The target is small ribosomal subunit protein uS10 from Verrucomicrobiota incertae sedis.

Target sequence: MENSNLSKLKNKIRIILRSYHYKNIIEAVNNIMSIAFKTGSVFKGPVPLPVIKKKFAVNRSPHSDKESMDIFEIRIYKRLLDIIQPSPSTVDELKKLNLSSGVDINIII

Starting nanobody, numbered sequentially along the chain: EVQLVESGGGLVQAGESLRLSCAASGSLSSFQVYGWYRQPPGKQREGVAAILLGGKLEYAESVKGRFAISKANAKNTVYLQMNSLRPEDTAVYYCKVSKGSQVYWGQGTQVTVSS

Co-folded model of the target and the binder:
């Protein structure tokens, strides 16, 4: 089978964003799309990925009575964005964005 | 399935204006990102203008101050007002709309700017 498409796959940047805060991840997605657009790069997405939910049980009292436990849920929001054939300036600006607070940004080249 | 049809392209002189229209077959308000892209002769397709999440407007630096993107949901149409056209603006212009992983492109309209 022809593997000529492997070089095309390396001509994109995949960005995965994670945050505990919905508003922060939406703002981060917009910022990344703005960077791609300003630097002349084409993008695909944003794609909402499945939300990761984690539940915890915590005792309300020092007596460790499990009938009096509180149940807490933490949600992790995820978004996927691909930048197609990014320019060097797009890459440089995206590295600066890794300093954003409240959002974990994973860039896969 | 959504169809996008661009119109308003043509041949103009440098310094003139054009307004491109992108008519959608479905409800335009159902999408999240709206944009215009162009492909100059022999070059890669590049972004021109976009309406991002929350209505945030973005432009390529080469067109900022000259082009304006807008949309009219009642008419299911996205517009690109192009003022002070230059020969380097010569390209096929494409409309793009998206929601999540669903991306739709128009067939393109030719804009040619002569000096």
């Amino acid at each position: 089978m022809e593997n000529s498409n492997l070089s095309k796959l390396k001509n994109k940047i995949r960005i995965i964003l994670r945050s505990y805060h919905y508003k922060n991840i939406i703002e981060a997605v917009n910022n990344i799309m703005s960077i791609a657009f300003k630097t002349g790069s084409v993008f695909k997405g944003p794609v909402p990925l499945p939300v990761i939910k984690k539940k915890f049980a915590v005792n309300r009292s020092p007596h460790s009575d499990k009938e009096s436990m509180d149940i807490f849920e933490i949600r992790i929001y995820k978004r996927l964005l691909d930048i197609i054939q990014p320019s060097p300036s797009t890459v440089d600006e995206l590295k600066k964005l890794n300093l954003s607070s409240g959002v974990d940004i994973n860039i896969i080249i | 399935e959504v169809q996008l049809v661009e119109s308003g392209g043509g041949l103009v002189q440098a310094g003139e204006s054009l307004r491109l229209s992108c008519a959608a077959s479905g409800s335009l308000s159902s999408f999240q990102v709206y944009g215009w892209y162009r492909q100059p002769p022999g070059k890669q397709r590049e972004g021109v203008a976009a309406i991002l999440l929350g209505g945030k407007l973005e432009y390529a630096e080469s067109v900022k101050g000259r082009f304006a993107i807008s949309k009219a949901n009642a008419k299911n149409t996205v517009y690109l007002q192009m003022n002070s056209l230059r020969p380097e603006d010569t390209a096929v212009y494409y409309c793009k709309v998206s929601k999540g992983s669903q991306v739709y492109w128009g067939q393109g309209t030719q804009v040619t700017v002569s000096s």

Every structure and every effect on binding described here comes from computational prediction, with nothing measured in the lab.

The first candidate pairs V33M in the binder's CDR1 with S98N in CDR3, and predicted affinity increases. Binder residue 33 keeps target F43 and trades target M33 for F37. Where serine only grazed target G45, the longer asparagine hydrogen-bonds to the backbone of both F43 and G45. Nearby, binder Q32 gains contact with target P46, and binder G100 forms a backbone bond to G45. Either substitution could be responsible, and both enter the working design.

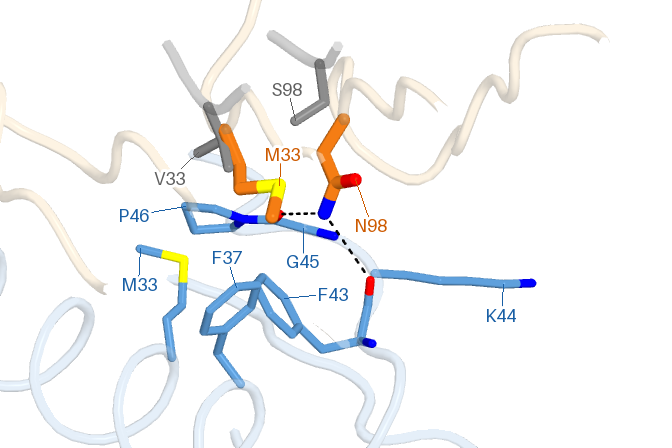
V33M and S98N, with old side chains in gray, new ones in orange, and target residues including M33, F37, F43 and G45 in blue. These views use one predicted model apiece and draw its polar contacts as dashes; the text goes by what most predictions agree on, which may be fewer bonds.

Combining L52G and L53Q in CDR2 is expected to reduce affinity. Binder L52 rests against M33 and S34 on the target helix, which glycine hardly reaches, and glutamine at 53 also gives up target M33. Lost nonpolar packing is a likely cause, and both leucines stay.

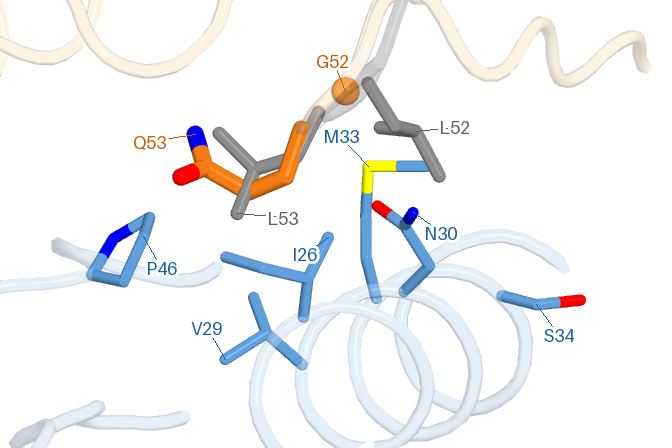
L52G and L53Q beside target I26, V29, N30, M33, S34 and P46.

With L53Y and the CDR3 substitution V103L, the candidate scores below the working design. Tyrosine gains a hydrogen bond to target R79 but loses target M33, while binder residue 103 lies against target K44 as before. The ring may suit this hydrophobic patch less well than leucine does.

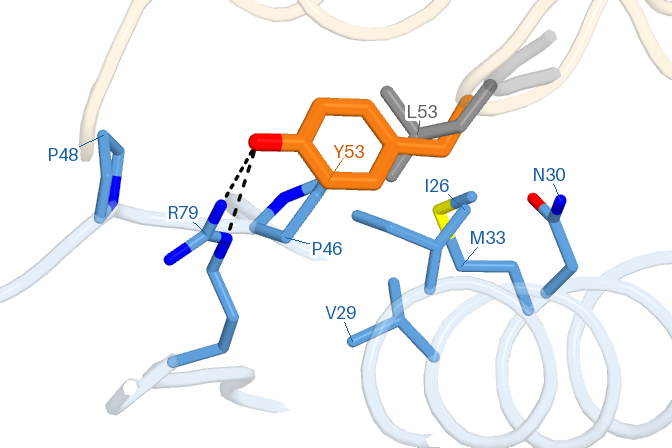
L53Y among target I26, V29, M33, P46 and R79.

Y59K in CDR2 and V103I leave predicted affinity about the same. Binder residue 59 only brushes target K38 in either form, and isoleucine meets target K44 just as valine does. Neither is kept.

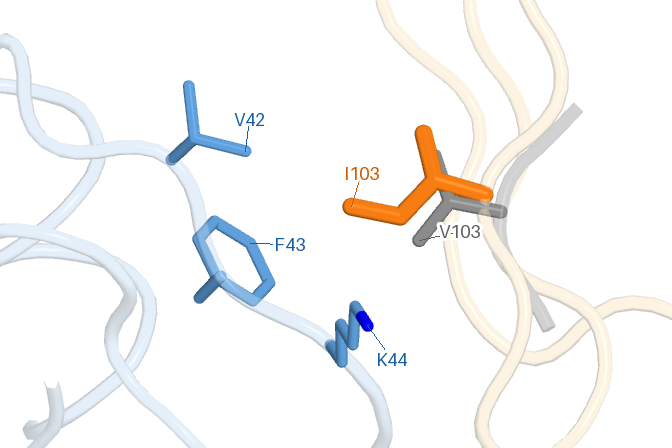
V103I next to target V42, F43 and K44.

When L53W is joined by K96Y in CDR3, predicted affinity decreases sharply. Tryptophan retains target I26, V29 and P46 but loses M33. Tyrosine preserves the lysine's hydrogen bond to the target F43 backbone and adds contact with V42. Two bulky rings may be hard to accommodate, though the contacts alone do not explain so large a drop.

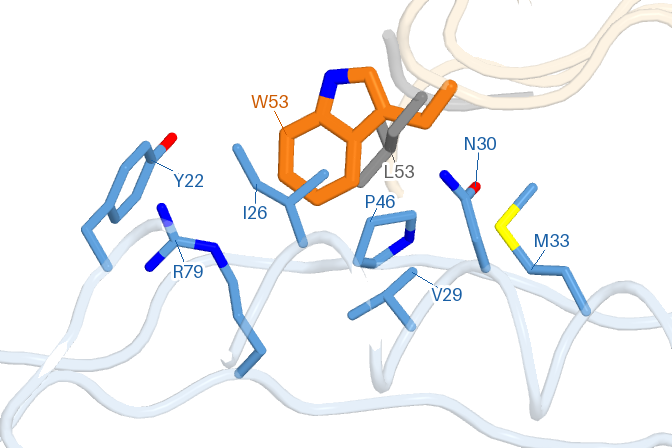
L53W with target Y22, I26, V29, M33 and P46.

A candidate carrying Q32N and N98S scores far below the working design. Asparagine at binder position 32 still touches target P46, but serine at 98 loses the hydrogen bonds to the target backbone at F43 and G45. That points to N98S as the likelier cause, since serine seems too short to bridge those groups.

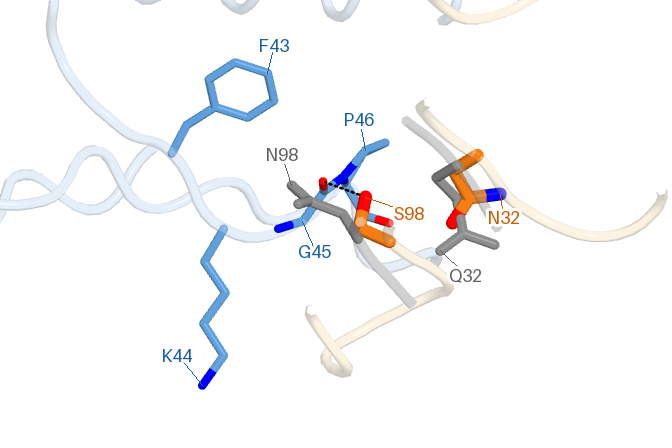
Q32N and N98S along target F43, K44, G45 and P46.

G54E and E58T, both in CDR2, are together expected to enhance affinity. Glycine had no stable contact, whereas glutamate at 54 lies against target I26 and hydrogen-bonds to Y22. Threonine at 58 gives up a salt bridge to target K38 but keeps the hydrogen bond to S34 and the packing against F37. The gain may come from the wider footprint, the more compact residue at 58, or both. The working design takes on both substitutions.

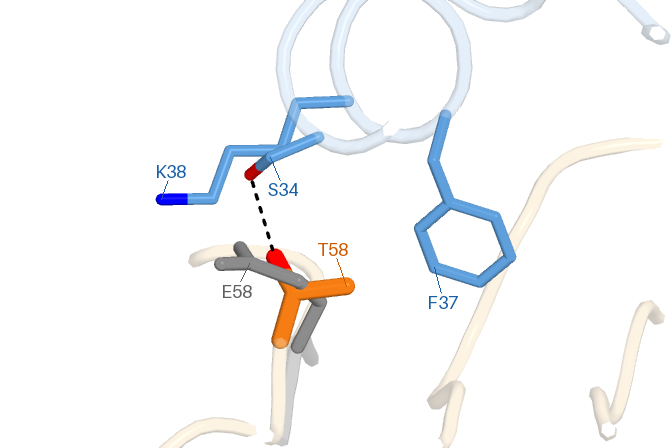
E58T facing target S34, F37 and K38.

Q32T with V103E scores about level with this updated working design. Threonine keeps target P46 and adds a hydrogen bond to the G45 backbone. Glutamate rests against target K44 as valine did, with no salt bridge appearing despite the opposite charges. The pair is set aside.

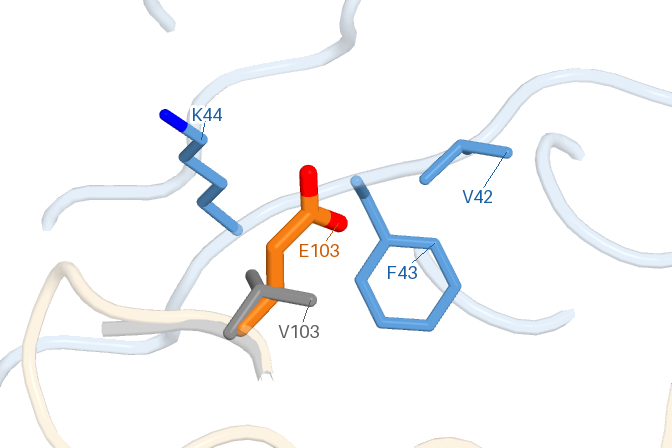
V103E near target V42, F43 and K44.

Q32T returns alongside S101T in CDR3, and predicted affinity is essentially unchanged. The extra bond to target G45 appears again without evident benefit. At binder position 101, serine and threonine both merely skim target K44 and V47. The working design stays as it is.

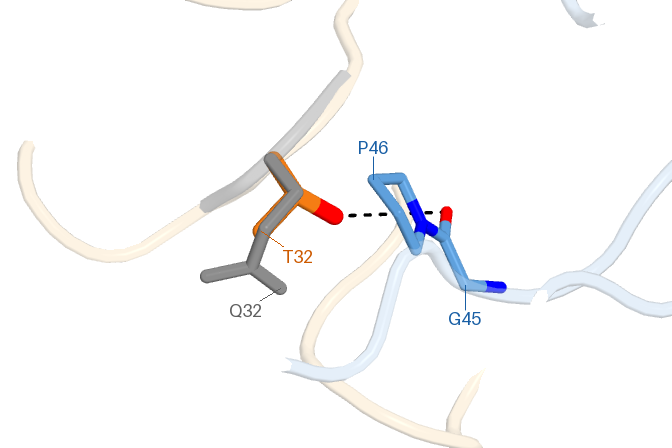
Q32T beside target G45 and P46.

L53K plus T58R is expected to reduce affinity greatly. Lysine loses the leucine's contacts with target V29 and M33, while arginine retains target S34 and F37. Other contacts go too, including the bond from binder E54 to target Y22. A charge may be costly in the nonpolar patch around binder position 53, and arginine near target K38 could add repulsion.

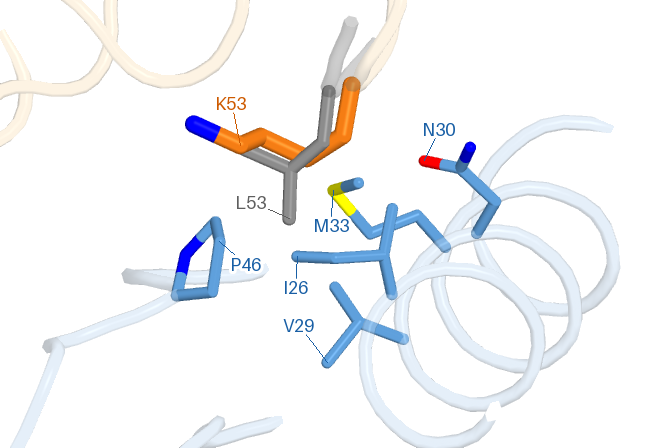
L53K among target I26, V29, N30, M33 and P46.

Introducing two phenylalanines, L52F and S101F, makes little difference to predicted affinity. The ring at 52 extends to target F37 and F43, and the ring at 101 spreads over target R14, K44, G45, V47, L80 and D82. However, binder L53 loses target M33, and binder T58 exchanges target S34 and F37 for K38. Gains and losses may cancel, and neither ring is carried forward.

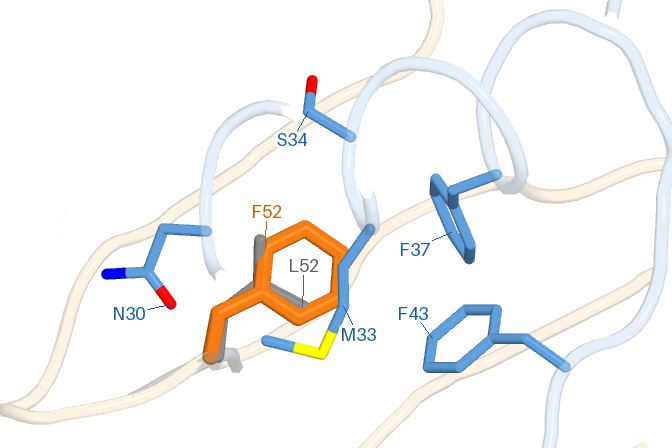
L52F with target N30, M33, S34, F37 and F43.

The candidate with L52W and G100P scores far below the working design. Its complex cannot be modelled reliably, so the new contacts are unknown. Tryptophan might be too large for the leucine's place on the target helix. Proline, which restricts the backbone and has no amide hydrogen, might disrupt the bond between binder residue 100 and target G45.

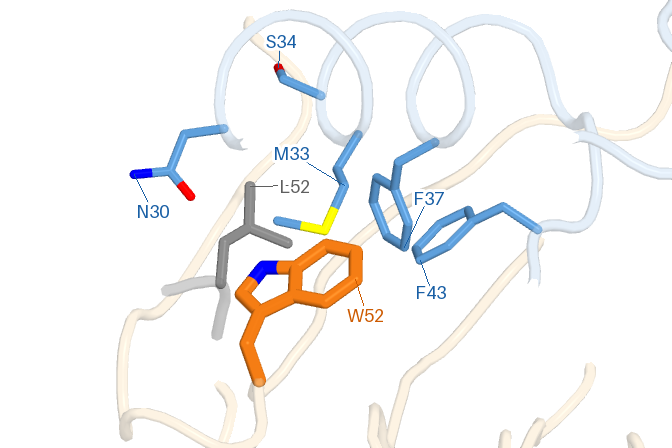
L52W and target N30, M33, S34, F37 and F43.

Predicted affinity holds roughly steady with L53Q and T58A. Glutamine loses target I26 and V29 but keeps M33, P46 and the backbone hydrogen bond to N30. Alanine still touches target F37 without bonding to S34, so that bond looks dispensable. Neither is adopted, but the tolerance of glutamine here suggests that L52G was the larger problem when paired with L53Q.

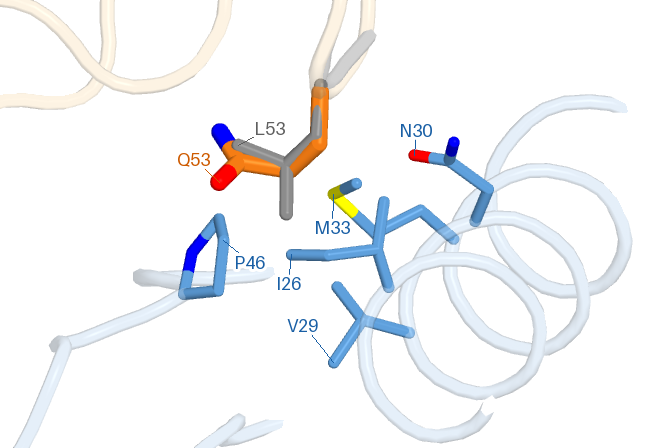
L53Q beside target I26, V29, N30, M33 and P46.

After L52A and G100S, predicted affinity decreases. Serine preserves the backbone bond to target G45, but alanine scarcely reaches the helix that leucine covered. Binder L53 also loses target M33, and binder E54 loses its bond to target Y22. As with glycine, a small residue at 52 seems to leave its neighbors less well supported.

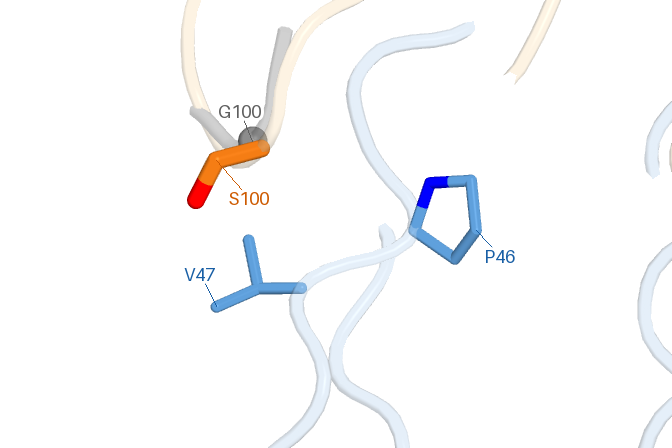
G100S near target P46 and V47.

E54I with G100D scores on a par with the working design and is not retained. Isoleucine keeps contact with target I26 without bonding to Y22, and aspartate maintains the backbone bond to target G45. Covering I26 may matter more than the bond to Y22.

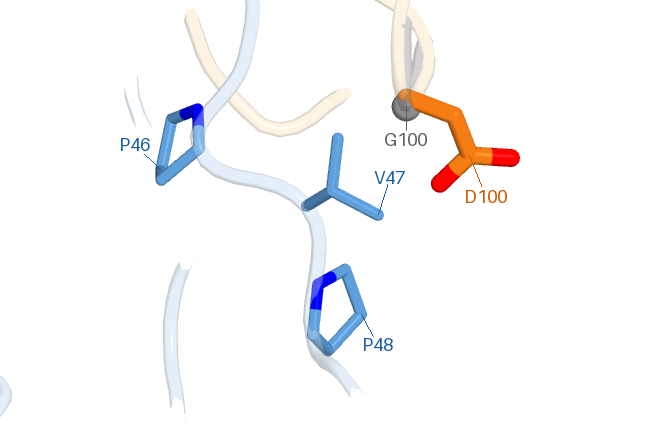
G100D alongside target P46, V47 and P48.

Pairing E54M with N98T is expected to reduce affinity. Methionine loses the bond to target Y22 and makes only glancing contact with I26. Threonine bonds to the target backbone at G45 but misses F43. Either loss could matter, and the second fits the idea that binder position 98 needs the reach of asparagine's amide.

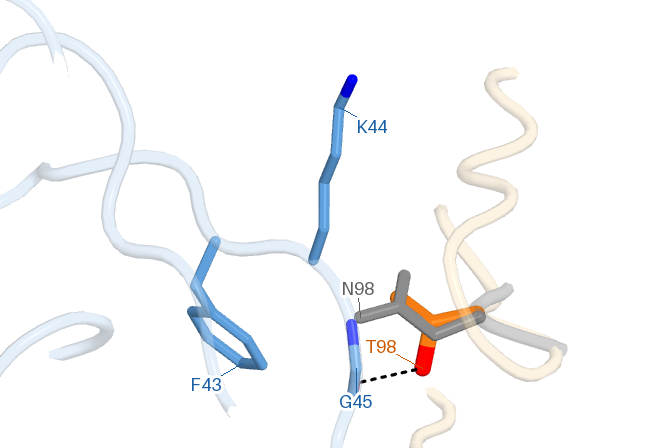
N98T next to target F43, K44 and G45.

With L53F and V103L, predicted affinity decreases steeply. Both new residues touch the same target residues as the old ones, so the contacts offer no explanation. Every candidate with an aromatic at binder position 53 has fared poorly, which suggests a mismatch in shape, although a cost from V103L cannot be excluded.

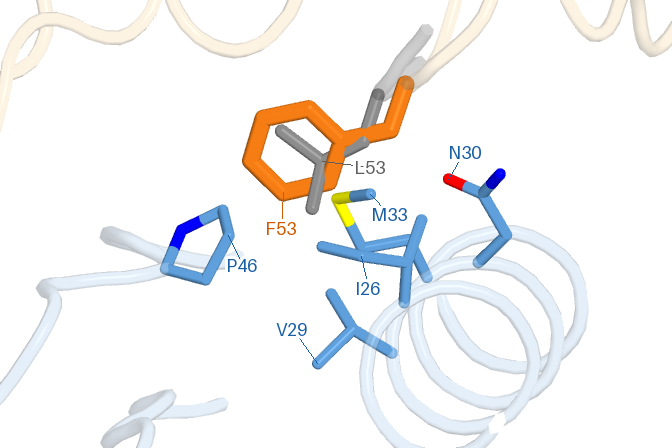
L53F among target I26, V29, N30, M33 and P46.

The binder substitutions M33Y and E54Y leave predicted affinity about where it was. Tyrosine at 33 keeps target F43 but loses F37. Tyrosine at 54 reproduces the glutamate's contacts with target Y22 and I26 and adds packing against Y22. Neither joins the working design.

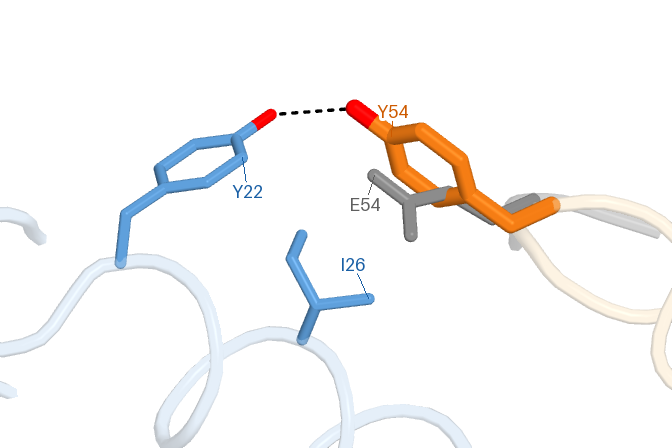
E54Y with target Y22 and I26.

The best design overall carries V33M, G54E, E58T and S98N. It scores far above the starting nanobody, and its interface is predicted with confidence.

Final sequence: EVQLVESGGGLVQAGESLRLSCAASGSLSSFQMYGWYRQPPGKQREGVAAILLEGKLTYAESVKGRFAISKANAKNTVYLQMNSLRPEDTAVYYCKVNKGSQVYWGQGTQVTVSS

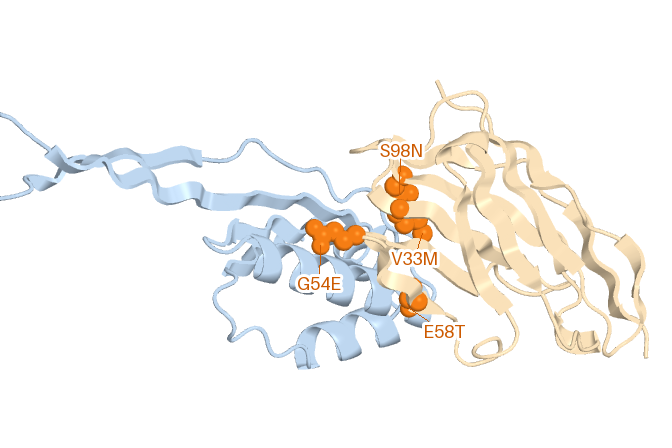
The final complex, with the target in pale blue, the binder in pale orange, and the side chains from V33M, G54E, E58T and S98N as orange spheres.

Because substitutions came in pairs, the preferences at single positions are inferences. Along the target's F43 to P46 loop, the predictions favor hydrogen bonds to the backbone, supplied by binder K96, N98 and the main chain of G100. Asparagine is preferred at 98 over serine or threonine. Position 100 appears to accept serine or aspartate, while proline is suspect.

On the target helix, the predictions favor medium-sized nonpolar side chains. Binder L52 and L53 cover target I26, V29, N30, M33 and S34, and binder M33 spans target F37 and the loop's F43. Beside them, binder position 54 does well with a side chain that rests on target I26, and position 58 with a compact one against target F37. Binder positions 59 and 101 look permissive, but extra contact brings no automatic gain. The modelled results argue against glycine, alanine and possibly tryptophan at binder position 52, and against aromatic rings or lysine at 53.